Q: The target is the mannitol-specific phosphotransferase enzyme IIA component from Bacillota: MKNILTTEKIMLNAKVANKEEAIRLTGELLVRAGHVTASYVEKMQEREGLATTYIGSGVAIPHGTNEAKADILSTGISVVQVPDGVDFGEGNVAYLLVGIAAVGDEHLEVLSNIAILCSEEENVKRIVHASSAEEIIAMFTEEV

The starting design is a 64-residue minibinder: SERRRREREEIRRILEEARAEVRRILEEMLRRGLIGEDDVDYLMFELMRGVVREVIKIFFRREQ

In silico complex, binder last:
């Protein structure tokens, strides 16, 4: 869990023109960290095109298609904060993108943390106002 | 807060129960040859993503 998200996989204050740029930044963090091959990024774009990965409350979870499994070298997540928001369509605006490359059961812990994050309006405010990578990490490792 | 802690615990419990149900369904589909072993992790993720999306709507609406 704690090695899945680290400070080098978090980008604060990103400026993007559209969701395609946001997803590319999110995927490139996973590439640079050695979690995926470069082709995974394009499969993340393809996956968004099938149905949005916006999951609610200002959060999107870009991930690859079923065919992208071969591009996953190890489990990891990335986080891109977009304080101005990026349009994911149909009135859905994302302020946080969580890129996911996972093998086995590790992705379920990420989904659980996202469910908790997105269930509270105050968490959306924390995402928009977070000024450090440590604050973002803390949101994903909240104590019971 | 105490309320937030209880909600987090409830969400976790709901998701663990849902995961067990989804796993049983996928294992049956695999046994019947409807999917391959390479499909299981992806389908587990996508089905659980759908559950999470609905859980978010339920709990967020309770906040409104």
């Amino acid at each position: 869990m704690k090695n899945i998200l680290t400070t080098e996989k978090i980008m604060l204050n990103a400026k993007v023109a559209n969701k395609e740029e946001a997803i590319r930044l999110t995927g490139e963090l996973l590439v640079r960290a050695g979690h995926v091959t470069a082709s995974y990024v394009e499969k993340m774009q393809e996956r968004e095109g099938l149905a949005t990965t916006y999951i609610g409350s200002g959060v999107a979870i870009p991930h690859g298609t079923n065919e992208a499994k071969a591009d996953i070298l190890s489990t990891g997540i990335s986080v891109v904060q977009v304080p101005d928001g990026v349009d994911f369509g149909e009135g859905n605006v994302a302020y946080l993108l969580v890129g996911i490359a996972a093998v086995g059961d590790e992705h379920l812990e990420v989904l659980s943390n996202i469910a908790i994050l997105c269930s509270e309006e105050e968490n959306v405010k924390r995402i928009v106002h977070a000024s450090s990578a440590e604050e973002i990490i803390a949101m994903f490792t909240e104590e019971v | 807060s105490e309320r937030r802690r209880r909600e987090r615990e409830e969400i976790r419990r709901i998701l663990e129960e849902a995961r067990a149900e989804v796993r049983r369904i996928l294992e049956e589909m695999l046994r019947r040859g409807l999917i391959g072993e390479d499909d299981v992790d992806y389908l587990m993720f996508e089905l659980m993503r759908g559950v999470v999306r609905e859980v978010i709507k339920i709990f967020f609406r309770r906040e409104q």

A: Every structure and outcome here is a computed prediction, not a laboratory measurement.

Q: The first variant changes binder Arg23 to His, Tyr42 to Ser and Glu63 to Lys. Arg23 forms a salt bridge with target Asp105, Tyr42 rests against target Thr65 and Asn66, and Glu63 lies against target Glu120. Is it better, worse or the same as the starting design, our reference?

A: Worse, by prediction. His23 makes no stable contact, Ser42 keeps only target Asn66, and Lys63 still touches target Glu120. Binder Asp39 also loses its hydrogen bond to target Asn66. The lost salt bridge and ring may both matter, but their effects cannot be separated here.

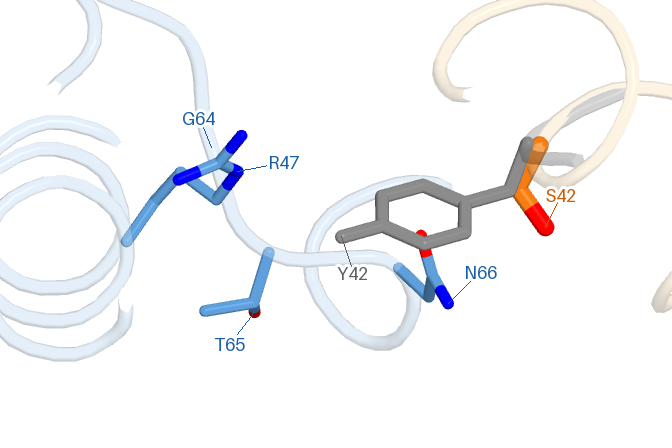
Binder Tyr42 to Ser near target Thr65 and Asn66, with the old side chain gray, the new one orange and target residues blue. Only one of the repeated predictions is pictured each time, with dashes for its possible hydrogen bonds; the text follows the consensus of the predictions, so the two can differ.

Q: Binder Glu46 pairs with target Arg47 and hydrogen-bonds to target His63, while binder Val52 sits among target Ile55, Leu111 and Ala115. Give me a call on Tyr42 to Gln, Glu46 to Gln and Val52 to Trp together: keep, cut or indifferent?

A: Cut; predicted binding worsens greatly, and the binder cannot be placed reliably. Neutralizing Glu46 removes a charge pair, and tryptophan may be too large for the valine's space.

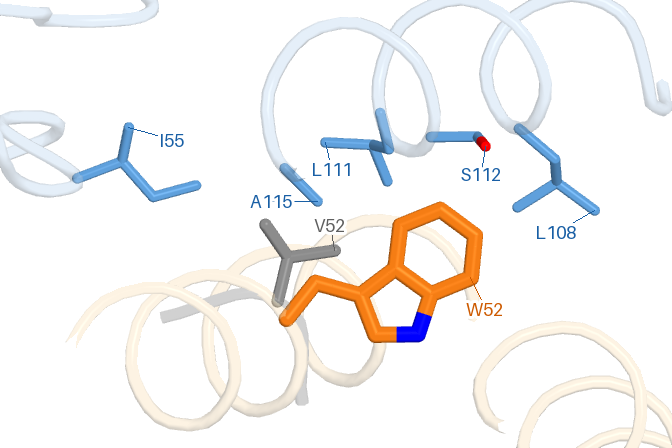
Binder Val52 to Trp, overlaid on the reference pose, near target Ile55, Leu111 and Ala115.

Q: I'm thinking about Ile11 to Val in the binder's first helix, where it touches target Ile116. Worth it?

A: Probably not; binding is predicted to fall. Valine still reaches target Ile116, but binder Val52 loses target Ile55 and binder Ile56 loses target Ala115. The salt bridge to target Glu120 passes from binder Arg4 to Arg8. The shorter side chain may shift how both helices sit.

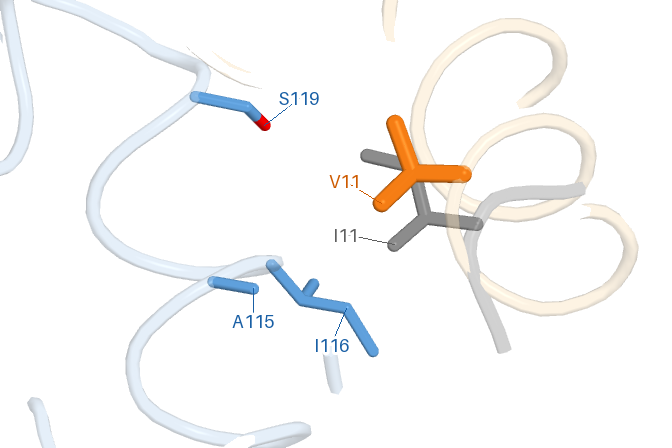
Binder Ile11 to Val near target Ala115, Ile116 and Ser119.

Q: Binder Arg4 pairs with target Glu120, Asp38 grazes target Asn66 and Lys69, and Phe60 leans on target Glu121. What would you anticipate from Arg4 to His, Asp38 to Trp and Phe60 to Arg?

A: Essentially no change in predicted binding. His4 hydrogen-bonds to target Glu120, and the Trp38 backbone to target Lys69. Arg60 gains a hydrogen bond to target Ser57 and a salt bridge with target Glu121, perhaps offsetting the one lost at binder position 4.

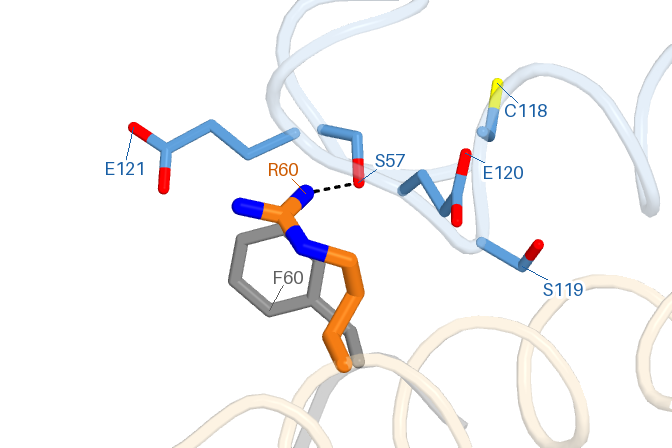
Binder Phe60 to Arg near target Ser57, Ser119, Glu120 and Glu121.

Q: Binder Arg8 touches target Ile116, Ile56 nestles against target Ile55, Ala115 and Cys118, and Gln64 brushes target Glu121. True or false: combining Arg8 to Phe, Ile56 to Lys and Gln64 to Arg weakens binding.

A: True, it is predicted to become far weaker, with no dependable bound arrangement. Putting lysine's charge into a hydrophobic patch is a plausible cause, though that mutation is not isolated.

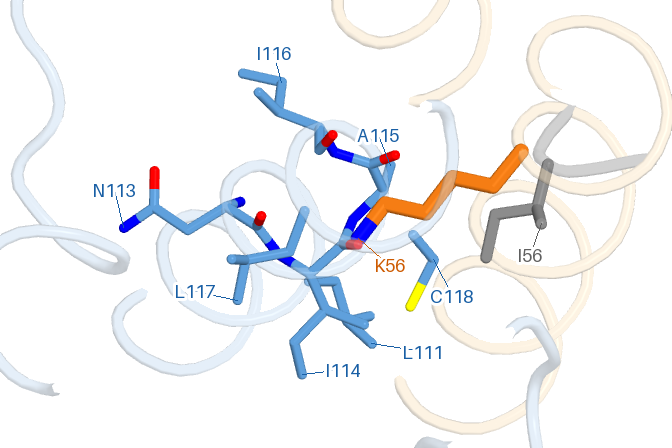
Binder Ile56 to Lys, overlaid on the reference pose, near target Ala115 and Cys118.

Q: Binder Arg12 lies on target Ile116, while Arg4 and Arg23 pair with target Glu120 and Asp105. With Arg4 to His, Arg12 to Lys and Arg23 to Ile, would the binder lose grip?

A: No, its modelled grip stays about the same. His4 still touches target Glu120, Lys12 meets target Ile116 and Val144, and Ile23 has no lasting partner. Both salt bridges appear dispensable, which points toward Tyr42 as the costly loss in the first variant.

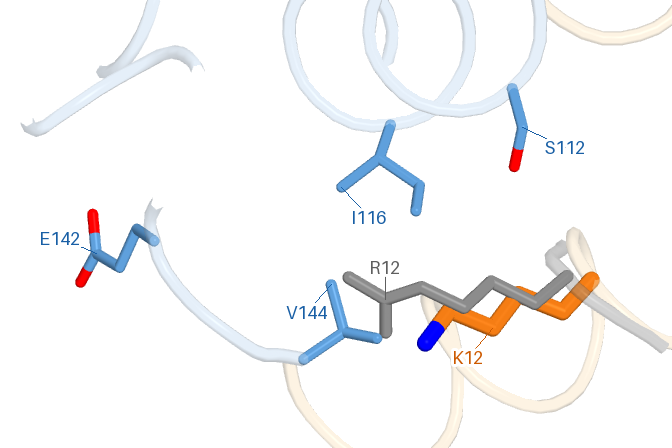
Binder Arg12 to Lys near target Ile116 and Val144.

Q: Binder Glu63 sits close to another negative charge, target Glu120. Is Glu63 to Gln better, worse or the same as the reference?

A: About the same, as computed. Gln63 stays against target Glu120 and hydrogen-bonds to the backbone of target Ser119. The repulsion it removes may be mild, since water screens exposed charges.

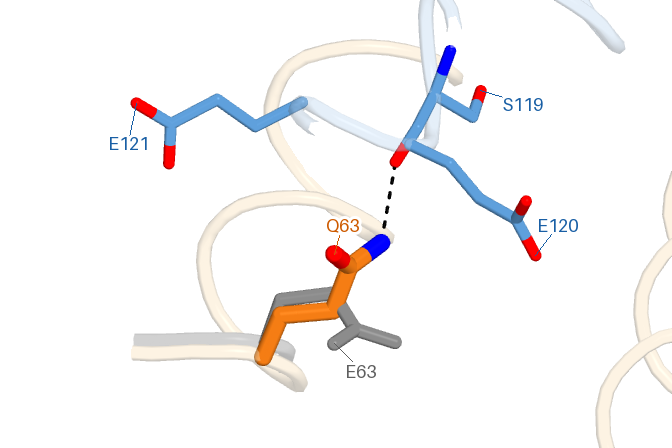
Binder Glu63 to Gln near target Ser119, Glu120 and Glu121.

Q: Back to binder Tyr42, which covers target Thr65 and Asn66. Your call on Tyr42 to Arg: keep, cut or indifferent?

A: Cut; predicted binding drops sharply, and no trustworthy pose emerges. Arginine gives up the aromatic ring and may also be repelled by nearby target Arg47.

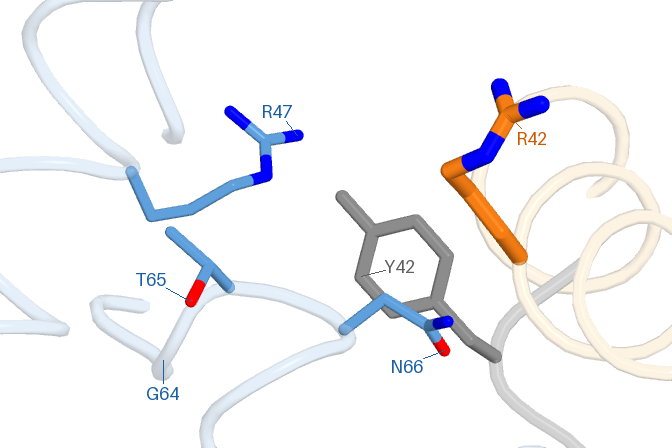
Binder Tyr42 to Arg near target Arg47, Thr65 and Asn66.

Q: How about Tyr42 to Gln alone, at that same spot? Worth it?

A: Probably not; binding is expected to fall. Gln42 touches target Asn66 and hydrogen-bonds to the backbone of target Gly64, but loses target Thr65. This patch seems to prefer tyrosine's broad face. The earlier variant containing Gln42 falls further, suggesting that Gln46, Trp52 or both add harm.

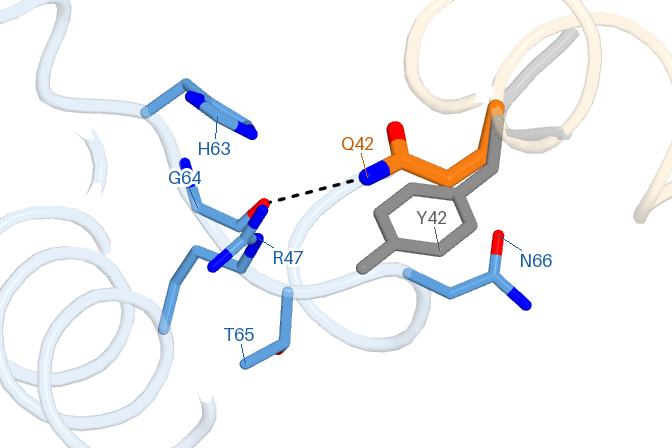
Binder Tyr42 to Gln near target Gly64, Thr65 and Asn66.

Q: Binder Arg49, in the second helix, touches target Ile61 and lies near target Arg47. What outcome would you anticipate for Arg49 to Ile?

A: A predicted improvement, so this variant becomes the reference. Ile49 fits against target Ile55, Ile61 and Leu111, and binder Arg53 gains hydrogen bonds to the backbone of target Thr52 and Tyr54, although binder Val52 loses target Leu111. Isoleucine probably suits this hydrophobic surface while relieving repulsion between the arginines.

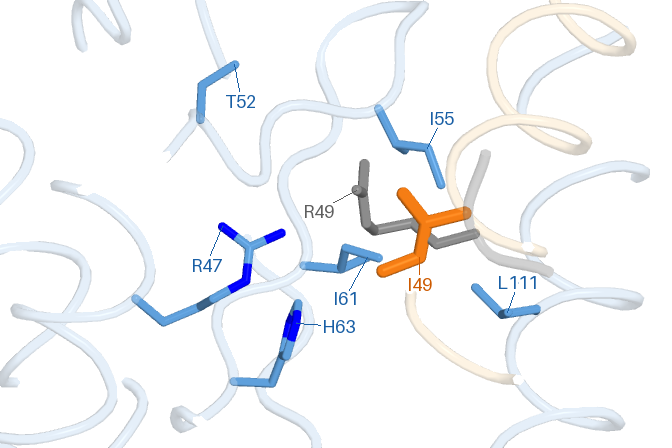
Binder Arg49 to Ile near target Arg47, Ile55, Ile61 and Leu111.

Q: Binder Asp41 rests on target Gly104. True or false: Asp41 to Asn makes a weaker binder.

A: False; computed binding barely shifts. The similarly shaped asparagine keeps that contact, so the charge seems unnecessary.

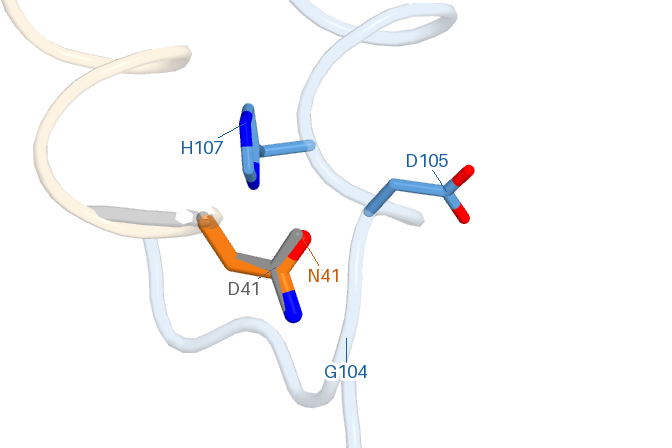
Binder Asp41 to Asn near target Gly104, Asp105 and His107.

Q: Binder Phe45 contacts target His63, Ile100, His107 and Leu111. Binder Phe60 touches target Glu121, and Glu63 now only skims target Ser119 and Glu120. Would Phe45 to Met, Phe60 to Trp and Glu63 to Gln together loosen the grip?

A: No, the grip is predicted to tighten, and all three join the reference. Met45 keeps only the two target histidines. Trp60 spreads over target Ser57, Ser119 and Glu121 and hydrogen-bonds to the backbone of target Cys118, while Gln63 bonds to the backbone of target Ser119 and Glu121. Tryptophan's larger ring and NH donor offer a plausible explanation, since Gln63 alone is neutral in the starting design, but no single mutation can be credited.

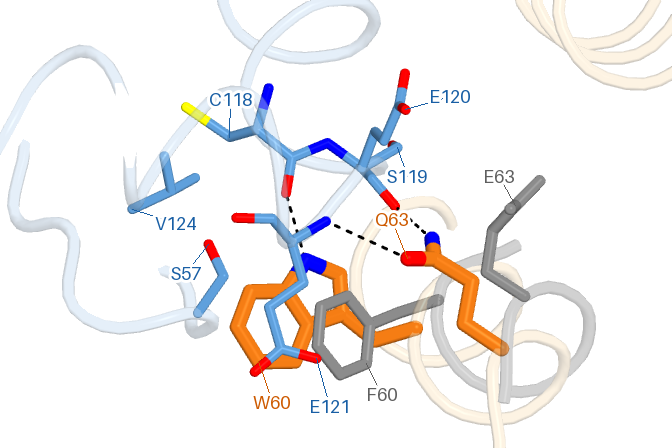
Binder Phe60 to Trp and Glu63 to Gln near target Ser57, Cys118, Ser119 and Glu121.

Q: The backbone of binder Asp38 hydrogen-bonds to target Lys69. Is Asp38 to Glu better, worse or the same?

A: Predicted to be about the same. The bond persists, as one might expect when it does not involve the side chain.

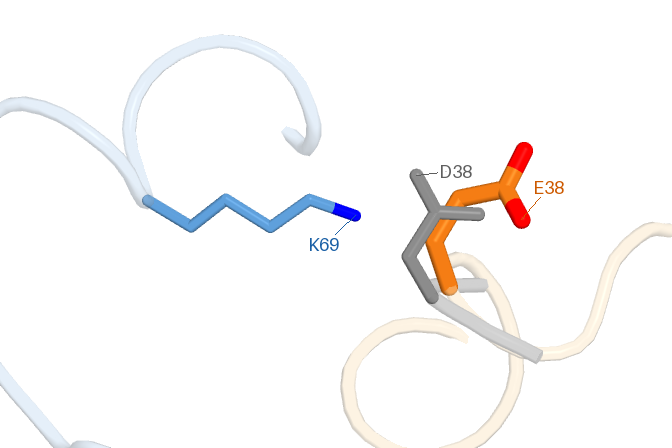
Binder Asp38 to Glu near target Lys69.

Q: Binder Val55 hardly reaches target Ser119. Val55 to Ile: keep, cut or indifferent?

A: Indifferent; modelled binding is flat. The isoleucine also just grazes target Ser119, though binder Phe59 now settles against that serine. The position is probably too peripheral for an extra carbon to matter.

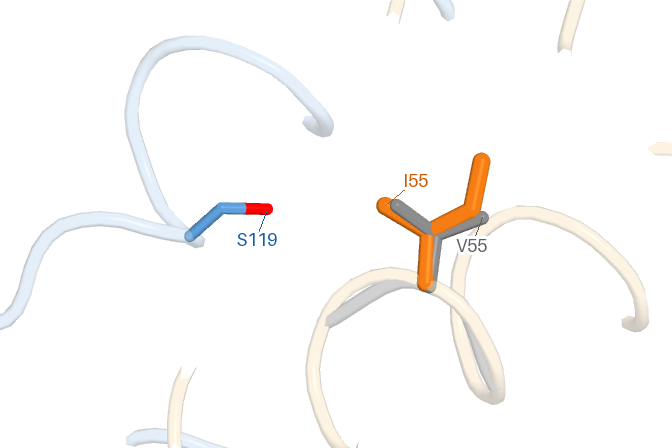
Binder Val55 to Ile near target Ser119.

Q: In the reference, binder Ile49 contacts target Ile61 and Leu111. Is Ile49 to Phe worth it?

A: Probably not; binding is predicted to fall. Phe49 reaches target Thr53, Ile55 and Ile61 but leaves target Leu111. Other contacts rearrange, with binder Arg12 losing target Ile116 and binder Met44 losing target His107. Shape seems to matter here as well as hydrophobicity, and the ring may be too bulky.

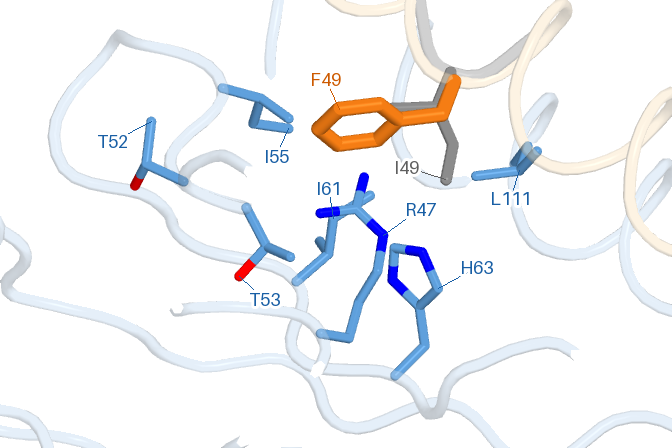
Binder Ile49 to Phe near target Thr53, Ile55, Ile61 and Leu111.

Q: Binder Met45 lies against target His63 and His107. What would you anticipate from Met45 to Glu?

A: A steep decline in predicted binding. Glu45 keeps target His107 and forms a salt bridge with target Lys69, but leaves target His63. Binder Asp38 and Asp39 lose their hydrogen bonds to target Lys69 and Asn66. A site that accepts phenylalanine and methionine probably strips water from a carboxylate at a cost the salt bridge cannot repay.

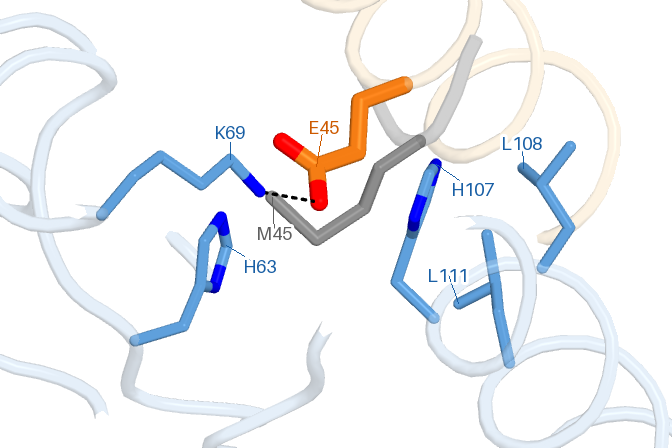
Binder Met45 to Glu near target His63, Lys69 and His107.

Q: Binder Arg4 has a salt bridge with target Glu120. True or false: Arg4 to Lys weakens binding.

A: False; predicted binding hardly moves. Lys4 touches target Glu120 without the salt bridge, again suggesting that this pair contributes little.

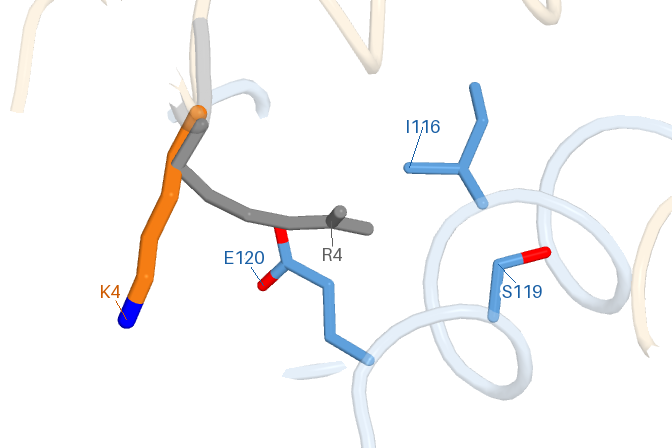
Binder Arg4 to Lys near target Ile116, Ser119 and Glu120.

Q: Binder Arg53 lies along target Ile55 and hydrogen-bonds to the backbone of target Thr52 and Tyr54. Would the Arg53 to Lys variant lose grip?

A: No, its computed grip holds about steady. Lys53 loses those bonds but still lies along target Ile55, so the side chain's hydrocarbon stretch may matter more than its tip.

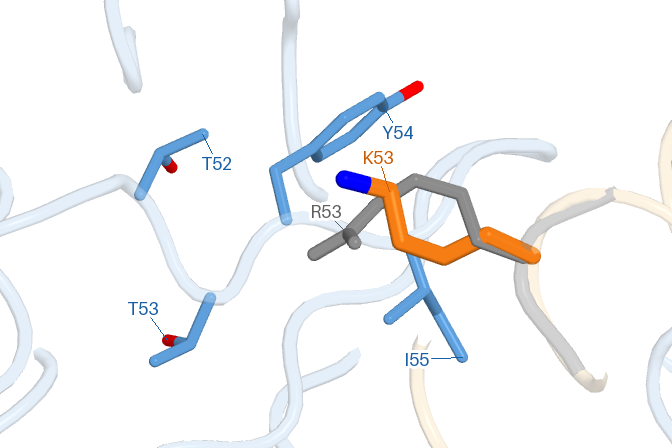
Binder Arg53 to Lys near target Thr52, Tyr54 and Ile55.

Q: Binder Met29, in the first helix, makes no consistent contact with the target. Is Met29 to Arg better, worse or the same as the reference?

A: Better, by prediction, and it is carried forward. Arg29 has no regular target partner either. Elsewhere, binder Phe59 gains contact with target Ser119, and binder Arg8 loses a salt bridge with target Glu143. These contacts do not explain the gain.

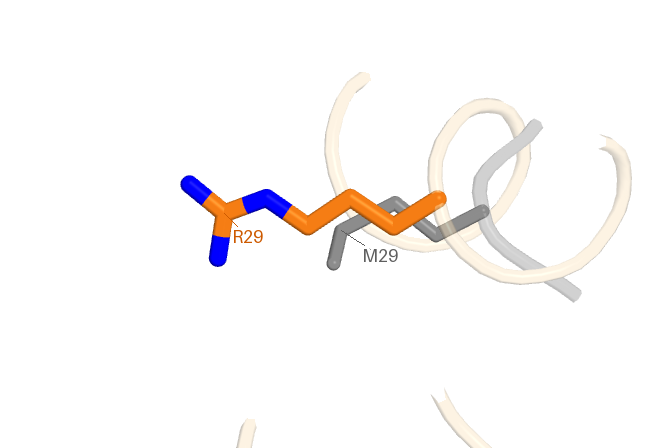
Binder Met29 to Arg, with no target residue close enough to be drawn.

Q: Which design is best overall?

A: The one carrying Met29 to Arg, Phe45 to Met, Arg49 to Ile, Phe60 to Trp and Glu63 to Gln. It is predicted to bind far better than the start, with a confidently modelled interface.

Its sequence is: SERRRREREEIRRILEEARAEVRRILEERLRRGLIGEDDVDYLMMELMIGVVREVIKIFWRRQQ

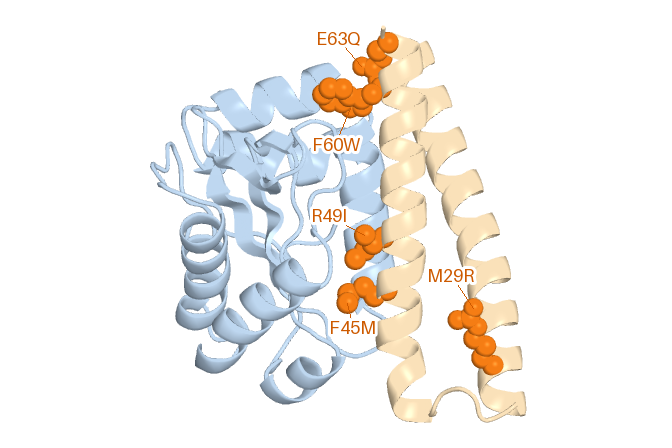
The final complex, with the target pale blue, the binder pale orange and side chains that differ from the start as orange spheres.

Q: What does this target want from a binder?

A: The predictions favor a largely nonpolar face on the binder's second helix. They support tyrosine at 42 over target Thr65 and Asn66, and isoleucine at 49 against target Ile61 and Leu111. Methionine at 45 beside target His63 and His107 is favored as a set with tryptophan at 60 and glutamine at 63, which both bond to the target backbone around Ser119. On the first helix, isoleucine at 11 is preferred over valine against target Ile116, and arginine at 29 helps for unclear reasons.

Binder Glu46, paired with target Arg47, and the aliphatic Val52 and Ile56 also look worth keeping, though that evidence comes from combined mutations. Binder positions 4, 38, 41, 53 and 55 tolerate the replacements tried.

The predictions disfavor serine, glutamine or arginine at 42, a negative charge at 45, and arginine or a bulky ring at 49. Bulk at 52 and charge at 56 are suspect too. Overall, well-fitted packing appears to count for more than salt bridges at the rim.